# Editing a helical minibinder against an SRPBCC family protein

The binder covers a helical stretch of an SRPBCC family protein from an Actinomycetes bacterium, along with the neighboring loops. This surface has a greasy, leucine-rich patch, with lysines and arginines nearby. All structures and binding outcomes here come from computational prediction, not measurement.

Target sequence: MAGQGTSGPRVNALRKEVAVGAEATSRAPAEVVWDLLADLRSHREWGGERQKRNTRLLSLDAPEGPAKVGTEFRTQGRDPLGTFTDRSVVTEATRPSVFEFVTEAHLETKKGKVTDWTVVHRYELEPTGAGCRIRYTVRITRISELIGALALFKVPGLRSLGMKASAGVGKRGVRNLARLAEERGMDHGKGEQR

Starting binder, 80 residues: SEKEAIAKFLEILEVVSKKLLKDDEVTPEQKKIVRILLEASEKGDLKGIHDVFDKESDNDEFIDLFLMIIEEVAEYFDKR

Backbone model:
Amino acid sequence: MAGQGTSGPRVNALRKEVAVGAEATSRAPAEVVWDLLADLRSHREWGGERQKRNTRLLSLDAPEGPAKVGTEFRTQGRDPLGTFTDRSVVTEATRPSVFEFVTEAHLETKKGKVTDWTVVHRYELEPTGAGCRIRYTVRITRISELIGALALFKVPGLRSLGMKASAGVGKRGVRNLARLAEERGMDHGKGEQR
Amino acid sequence: SEKEAIAKFLEILEVVSKKLLKDDEVTPEQKKIVRILLEASEKGDLKGIHDVFDKESDNDEFIDLFLMIIEEVAEYFDKR
Repeated sequence: MAGQGTSGPRVNALRKEVAVGAEATSRAPAEVVWDLLADLRSHREWGGERQKRNTRLLSLDAPEGPAKVGTEFRTQGRDPLGTFTDRSVVTEATRPSVFEFVTEAHLETKKGKVTDWTVVHRYELEPTGAGCRIRYTVRITRISELIGALALFKVPGLRSLGMKASAGVGKRGVRNLARLAEERGMDHGKGEQR
Repeated sequence: SEKEAIAKFLEILEVVSKKLLKDDEVTPEQKKIVRILLEASEKGDLKGIHDVFDKESDNDEFIDLFLMIIEEVAEYFDKR
């Protein structure tokens, strides 16, 4: 029955890992940006927003305080493709330079089609004289099935459109993170005169 | 084939664009972009669509519009 089919090697319809990157700079120190990353509840404030008619975050279940390796959090909601349920675990939390978590995403379309995927979210912070550089990489390492509109990813010309849009969403997120960090790190006497 | 899949996508985008032009939740700024996408899809101009995505990649109104487009495309596939 279901257990028999799920106990072997995990199904992966990808031939290669798919990766999208985005960058921003912040005038805030890397430590401030990293502390926001580790405050999982803050991700709602600066992350790519899904609060439009067809995208809705219904719940975010995350512990308070700084996340560490092994910290789990969950999200549920709707996105353009259907209803999603995500489970995430922090896999690297090296203050102030790296924050990474792995998400196991479950998507069910309105007609009950299901796909699962594994996504690695990685943030790397590099101190600069005036603040830090934020590098964000999203890597999709596994997808169980390319259902519905996801089948368009099989076509290079259409896949590149999706990649461009995904990069834009990512860039909005890291831009918002950089700005939020600046707002919380702005005090009299900080090196804004440099 | 790749060519047939692109033609099918452009056909779907045309249908979706016409629907979004009548949608009261789509802002006037977003409708301007939809009109450009509709014209490109009617001409079979995939490059024109890529150009919109390149030009508007930092535009939050376009990112929100893109999410609406993806939902409509997904619904199209779900009706098959």

Each variant edits the binder and is compared with the parent sequence, the best design so far.

## D23Q/F53A/E71L

D23Q/F53A/E71L — predicted call: no difference. Binder Q23 gives up a loop salt bridge to target R53. In helix 3, the small A53 keeps target K164 but loses L161 and A165. In helix 4, L71 trades target N54 for L81 while staying against P80. New contacts elsewhere may offset the losses.

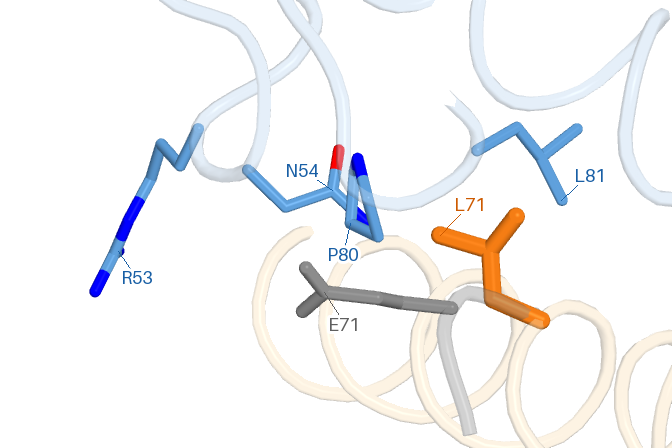
E71L beside target R53, N54, P80 and L81, with the old side chain gray, the new one orange and target residues blue. Here and below, any dashes link polar atoms that lie close in one sampled model; only those that persist from model to model count as bonds in the text.

## L67Q/E71R/K79E

Incorporating L67Q/E71R/K79E is not expected to alter affinity. In helix 4, Q67 still meets target N54 but loses P80 and its backbone hydrogen bond to N54. R71 keeps only P80, and E79 drops a faint contact with target K111. This face seems to accept polar replacements.

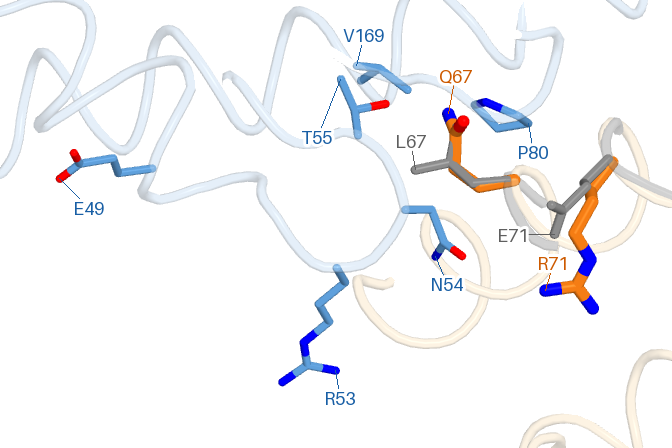
L67Q and E71R near target R53, N54 and P80.

## A74S

The A74S substitution is predicted to be neutral for affinity. Serine, nearly as small as alanine, rests against the same target L81 from helix 4. Binder D64 gains a salt bridge to target R50, with no evident benefit.

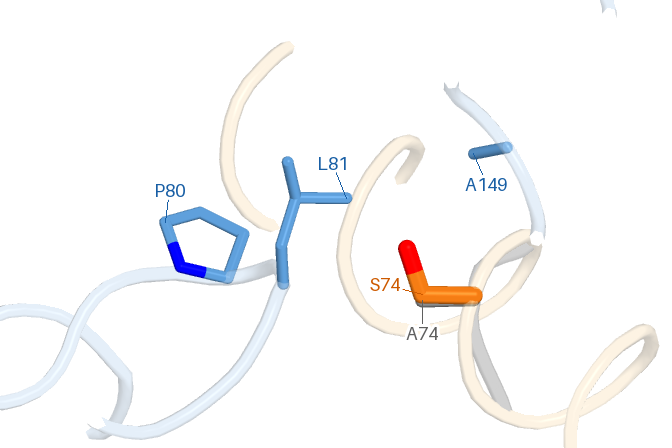
A74S with target P80, L81 and A149.

## D58S/E71N/K79M

Modelled binding after D58S/E71N/K79M is weaker. In the binder's loop, S58 replaces a salt bridge to target K171 with a hydrogen bond. N71 loses target N54 and only grazes P80, while M79 brushes K111 as lysine did. The lost charge pair or the looser hold on P80 could be responsible.

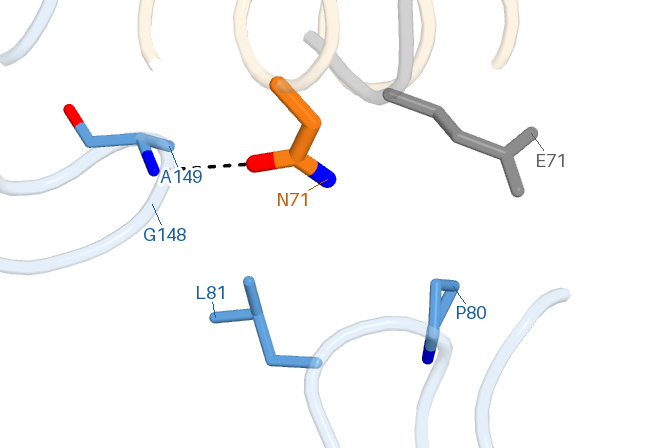
E71N near target P80 and L81, with the old binder laid onto the new pose.

## E71K

If you make E71K in this binder, predicted binding stays put. Lysine keeps target P80 but leaves N54, and binder L67 loses its hydrogen bond to N54. Reversing the charge costs nothing apparent, perhaps because proline mainly needs the side chain's carbon stem.

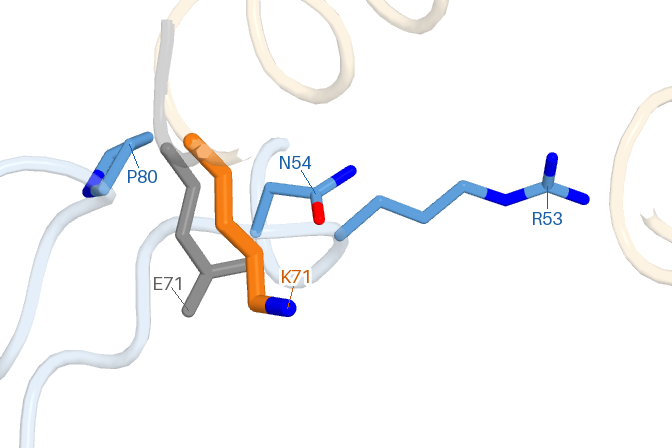
E71K with target R53, N54 and P80.

## I63F/E71V/A74L

For I63F/E71V/A74L, the model expects binding to fall. Along helix 4, F63 keeps target G168 but exchanges R172 for V169. V71 retains only P80, and L74 adds target L150 to L81. Extra bulk at 63 or 74 may disturb the fit, since binder F77 also comes away from target L152.

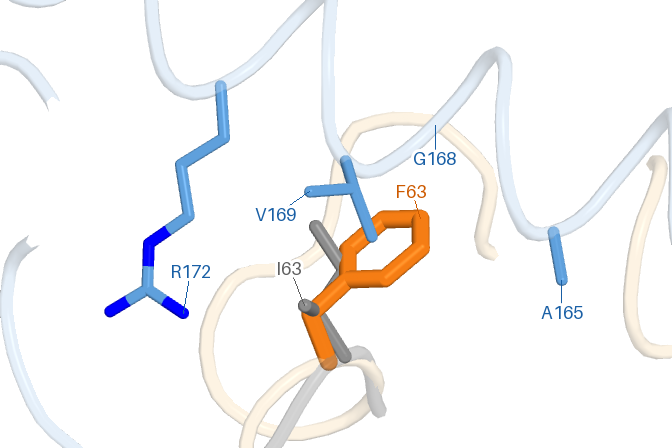
I63F with target A165, G168, V169 and R172.

## D54S/F77D/D78N

D54S/F77D/D78N — predicted call: worse. In helix 3, S54 hydrogen-bonds to target K164 in place of a salt bridge. At the end of helix 4, D77 abandons target G148, A149 and L152, and N78 loses its backbone hydrogen bond to K111. Any of these losses could contribute.

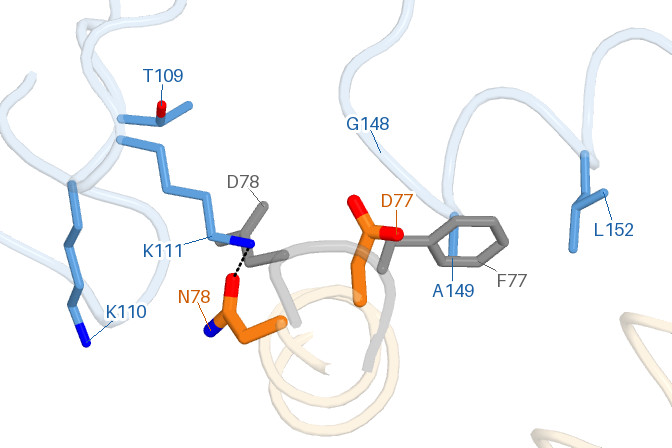
F77D and D78N near target K111, G148, A149 and L152.

## F77E

Incorporating F77E should, by prediction, leave affinity unchanged. Glutamate keeps target G148 but gives up the ring's contacts with A149 and L152. Despite its hydrophobic partners, this phenylalanine appears replaceable.

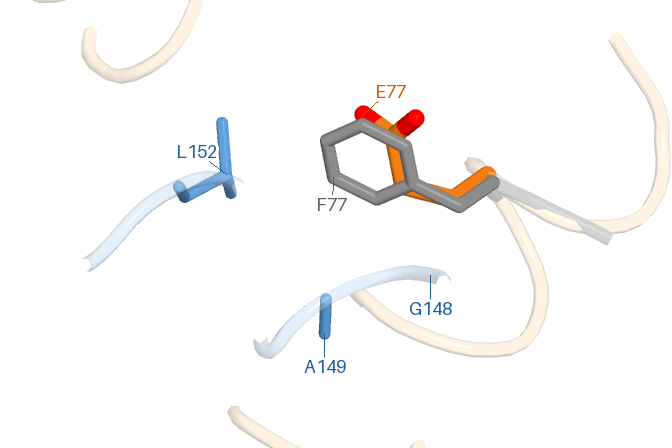
F77E with target G148, A149 and L152.

## E71L/F77S/D78E

The E71L/F77S/D78E combination reduces predicted affinity. L71 holds target P80 but not N54, and E78 preserves the backbone hydrogen bond to K111. S77 has no lasting contact with the target. Losing even G148, which glutamate kept, may matter, though serine is not tested alone.

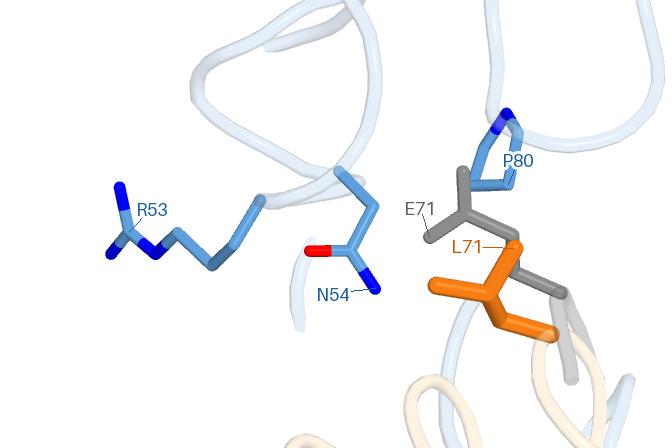
E71L beside target R53, N54 and P80.

## D58E/L67D/E71K

Binding after D58E/L67D/E71K is computed to be stronger. E58 stays against target K171 without the salt bridge. D67 lies against target N54 and P80, losing the backbone hydrogen bond, and K71 keeps P80 alone.

The contacts do not explain the gain. An aspartate plausibly suits the nearby target K52 and R53, and E71K was neutral alone, but no single edit can take the credit. All three carry forward into the parent sequence.

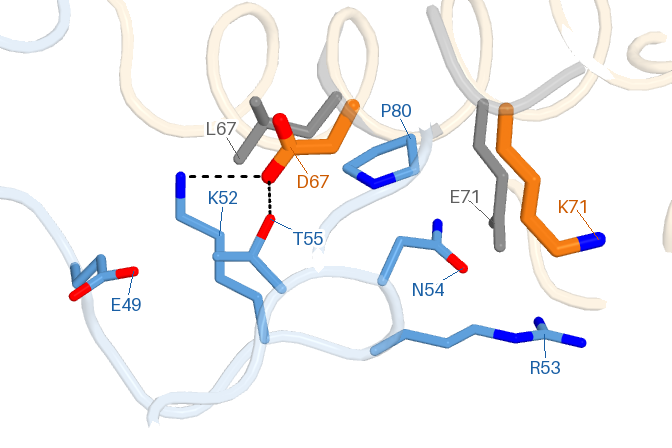
L67D and E71K near target K52, R53, N54 and P80.

## S57H

If you make S57H in this binder, predicted binding goes up. At the end of helix 3, serine only skimmed target K164 and G168, whereas histidine settles against K164. Its ring probably covers the lysine's long stem better, even though binder H50 loses target S160 and binder F53 loses A165. S57H joins the parent sequence.

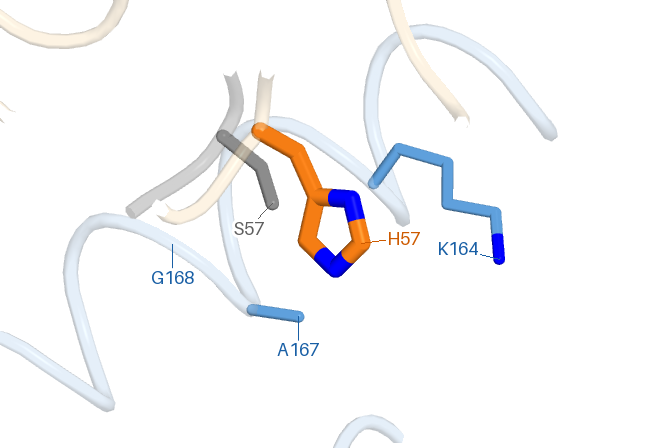
S57H with target K164, A167 and G168.

## A74S in the updated parent sequence

For A74S, the model expects binding to hold. Alanine now rests on target P80, while serine makes only glancing contact with L81 and A149. Either small residue seems acceptable, and the parent sequence keeps alanine.

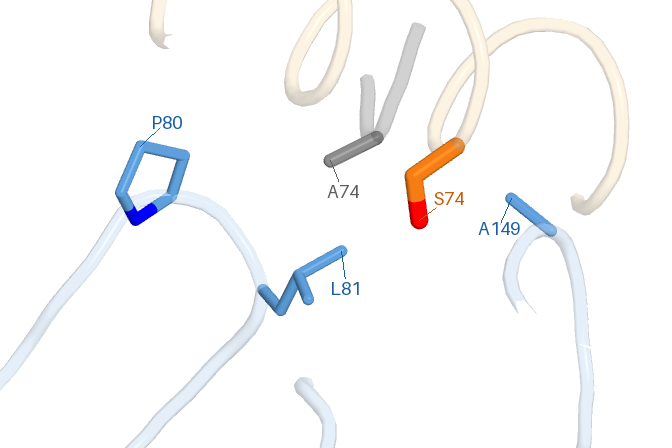
A74S beside target P80, L81 and A149.

## E58F/D60Q/M68L

E58F/D60Q/M68L — predicted call: much worse. F58 spreads over target A167, G168 and K171, and L68 remains marginal near N54. At the start of helix 4, Q60 forfeits salt bridges to target R172 and R175 and a backbone hydrogen bond to R172. Removing acids beside this basic patch is a likely cause, although the edits are not separated.

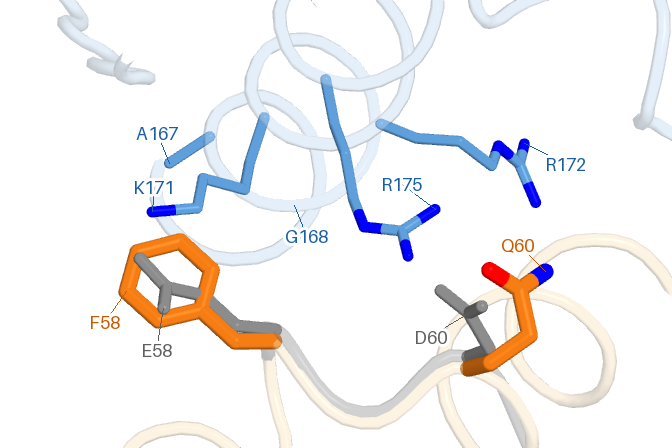
E58F and D60Q near target K171, R172 and R175.

## F9T/F66M/F77T

Incorporating F9T/F66M/F77T is expected to reduce affinity sharply. In helix 1, T9 touches target G157 and L158 but no longer reaches L161. M66 keeps target A165, while T77 leaves G148, A149 and L152 and just skims A151. Since F77E was tolerated earlier, suspicion falls on the missing ring at 9.

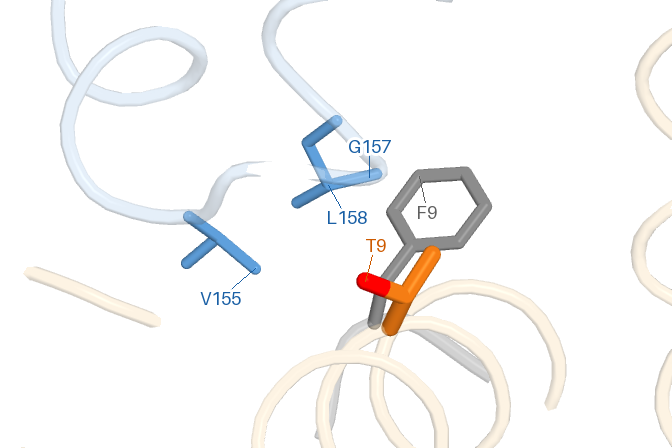
F9T with target V155, G157 and L158, with the old binder laid onto the new pose.

## F9D/D67G/F77Y

The F9D/D67G/F77Y combination greatly reduces predicted affinity. D9 puts a charge against target L158 and loses L161. G67 drops the hydrogen bonds that aspartate makes in the current parent sequence, to target N54 and the backbone of R53 and N54. Y77 leaves the target patch around L152 and only brushes K111. Binder I6 and I49 also lose their leucine partners, suggesting that the hydrophobic cluster loosens.

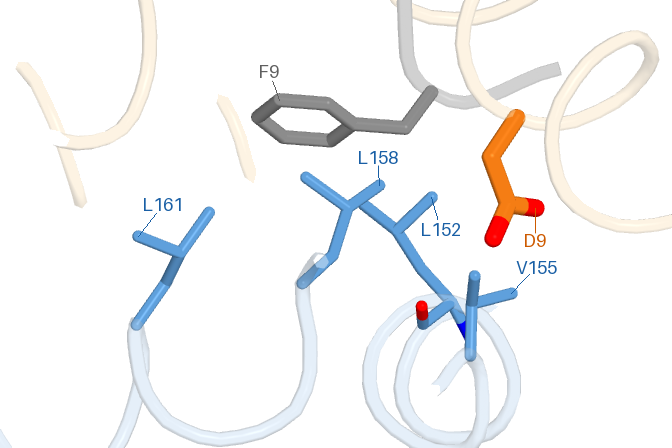
F9D with target L152, V155, L158 and L161.

## What the predictions favor for this target

The best design carries S57H/D58E/L67D/E71K. It is predicted to bind better than the start, with a confidently modelled interface.

Final binder: SEKEAIAKFLEILEVVSKKLLKDDEVTPEQKKIVRILLEASEKGDLKGIHDVFDKEHENDEFIDLFDMIIKEVAEYFDKR

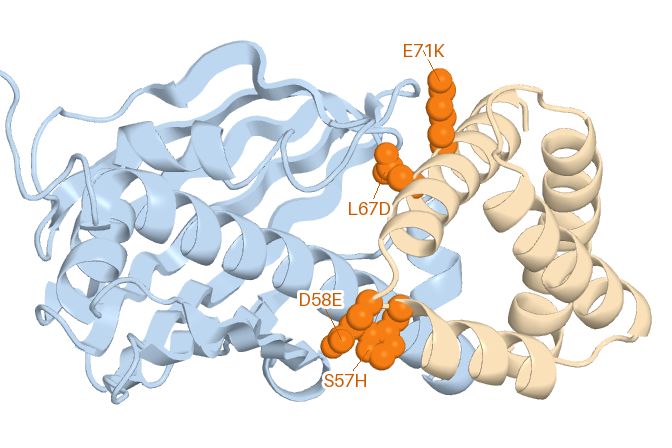
The final complex, with the target pale blue, the binder pale orange and side chains that differ from the start as orange spheres.

The predictions favor hydrophobic cover for target V155, L158 and L161, supplied by binder I6, F9 and I49. Both variants that make position 9 small and polar fare far worse, though each carries other edits.

Along the target's basic stretch, they favor binder D54 and H57 against K164, an acid at 58 beside K171, D60 facing R172 and R175, and D64 facing R172. H57 is the only gain traced to a single edit.

At the target's loops, the favored design has D67 hydrogen-bonding to R53 and N54, a long side chain at 71 against P80, and a small one at 74. Position 77 accepts glutamate, but its other replacements appear only in variants predicted to bind less well.

On this evidence, avoid shrinking F9, stripping the acids at 54, 58, 60 and 67, or enlarging 63 and 74 together. These warnings all rest on combined edits, so each position's share remains an inference.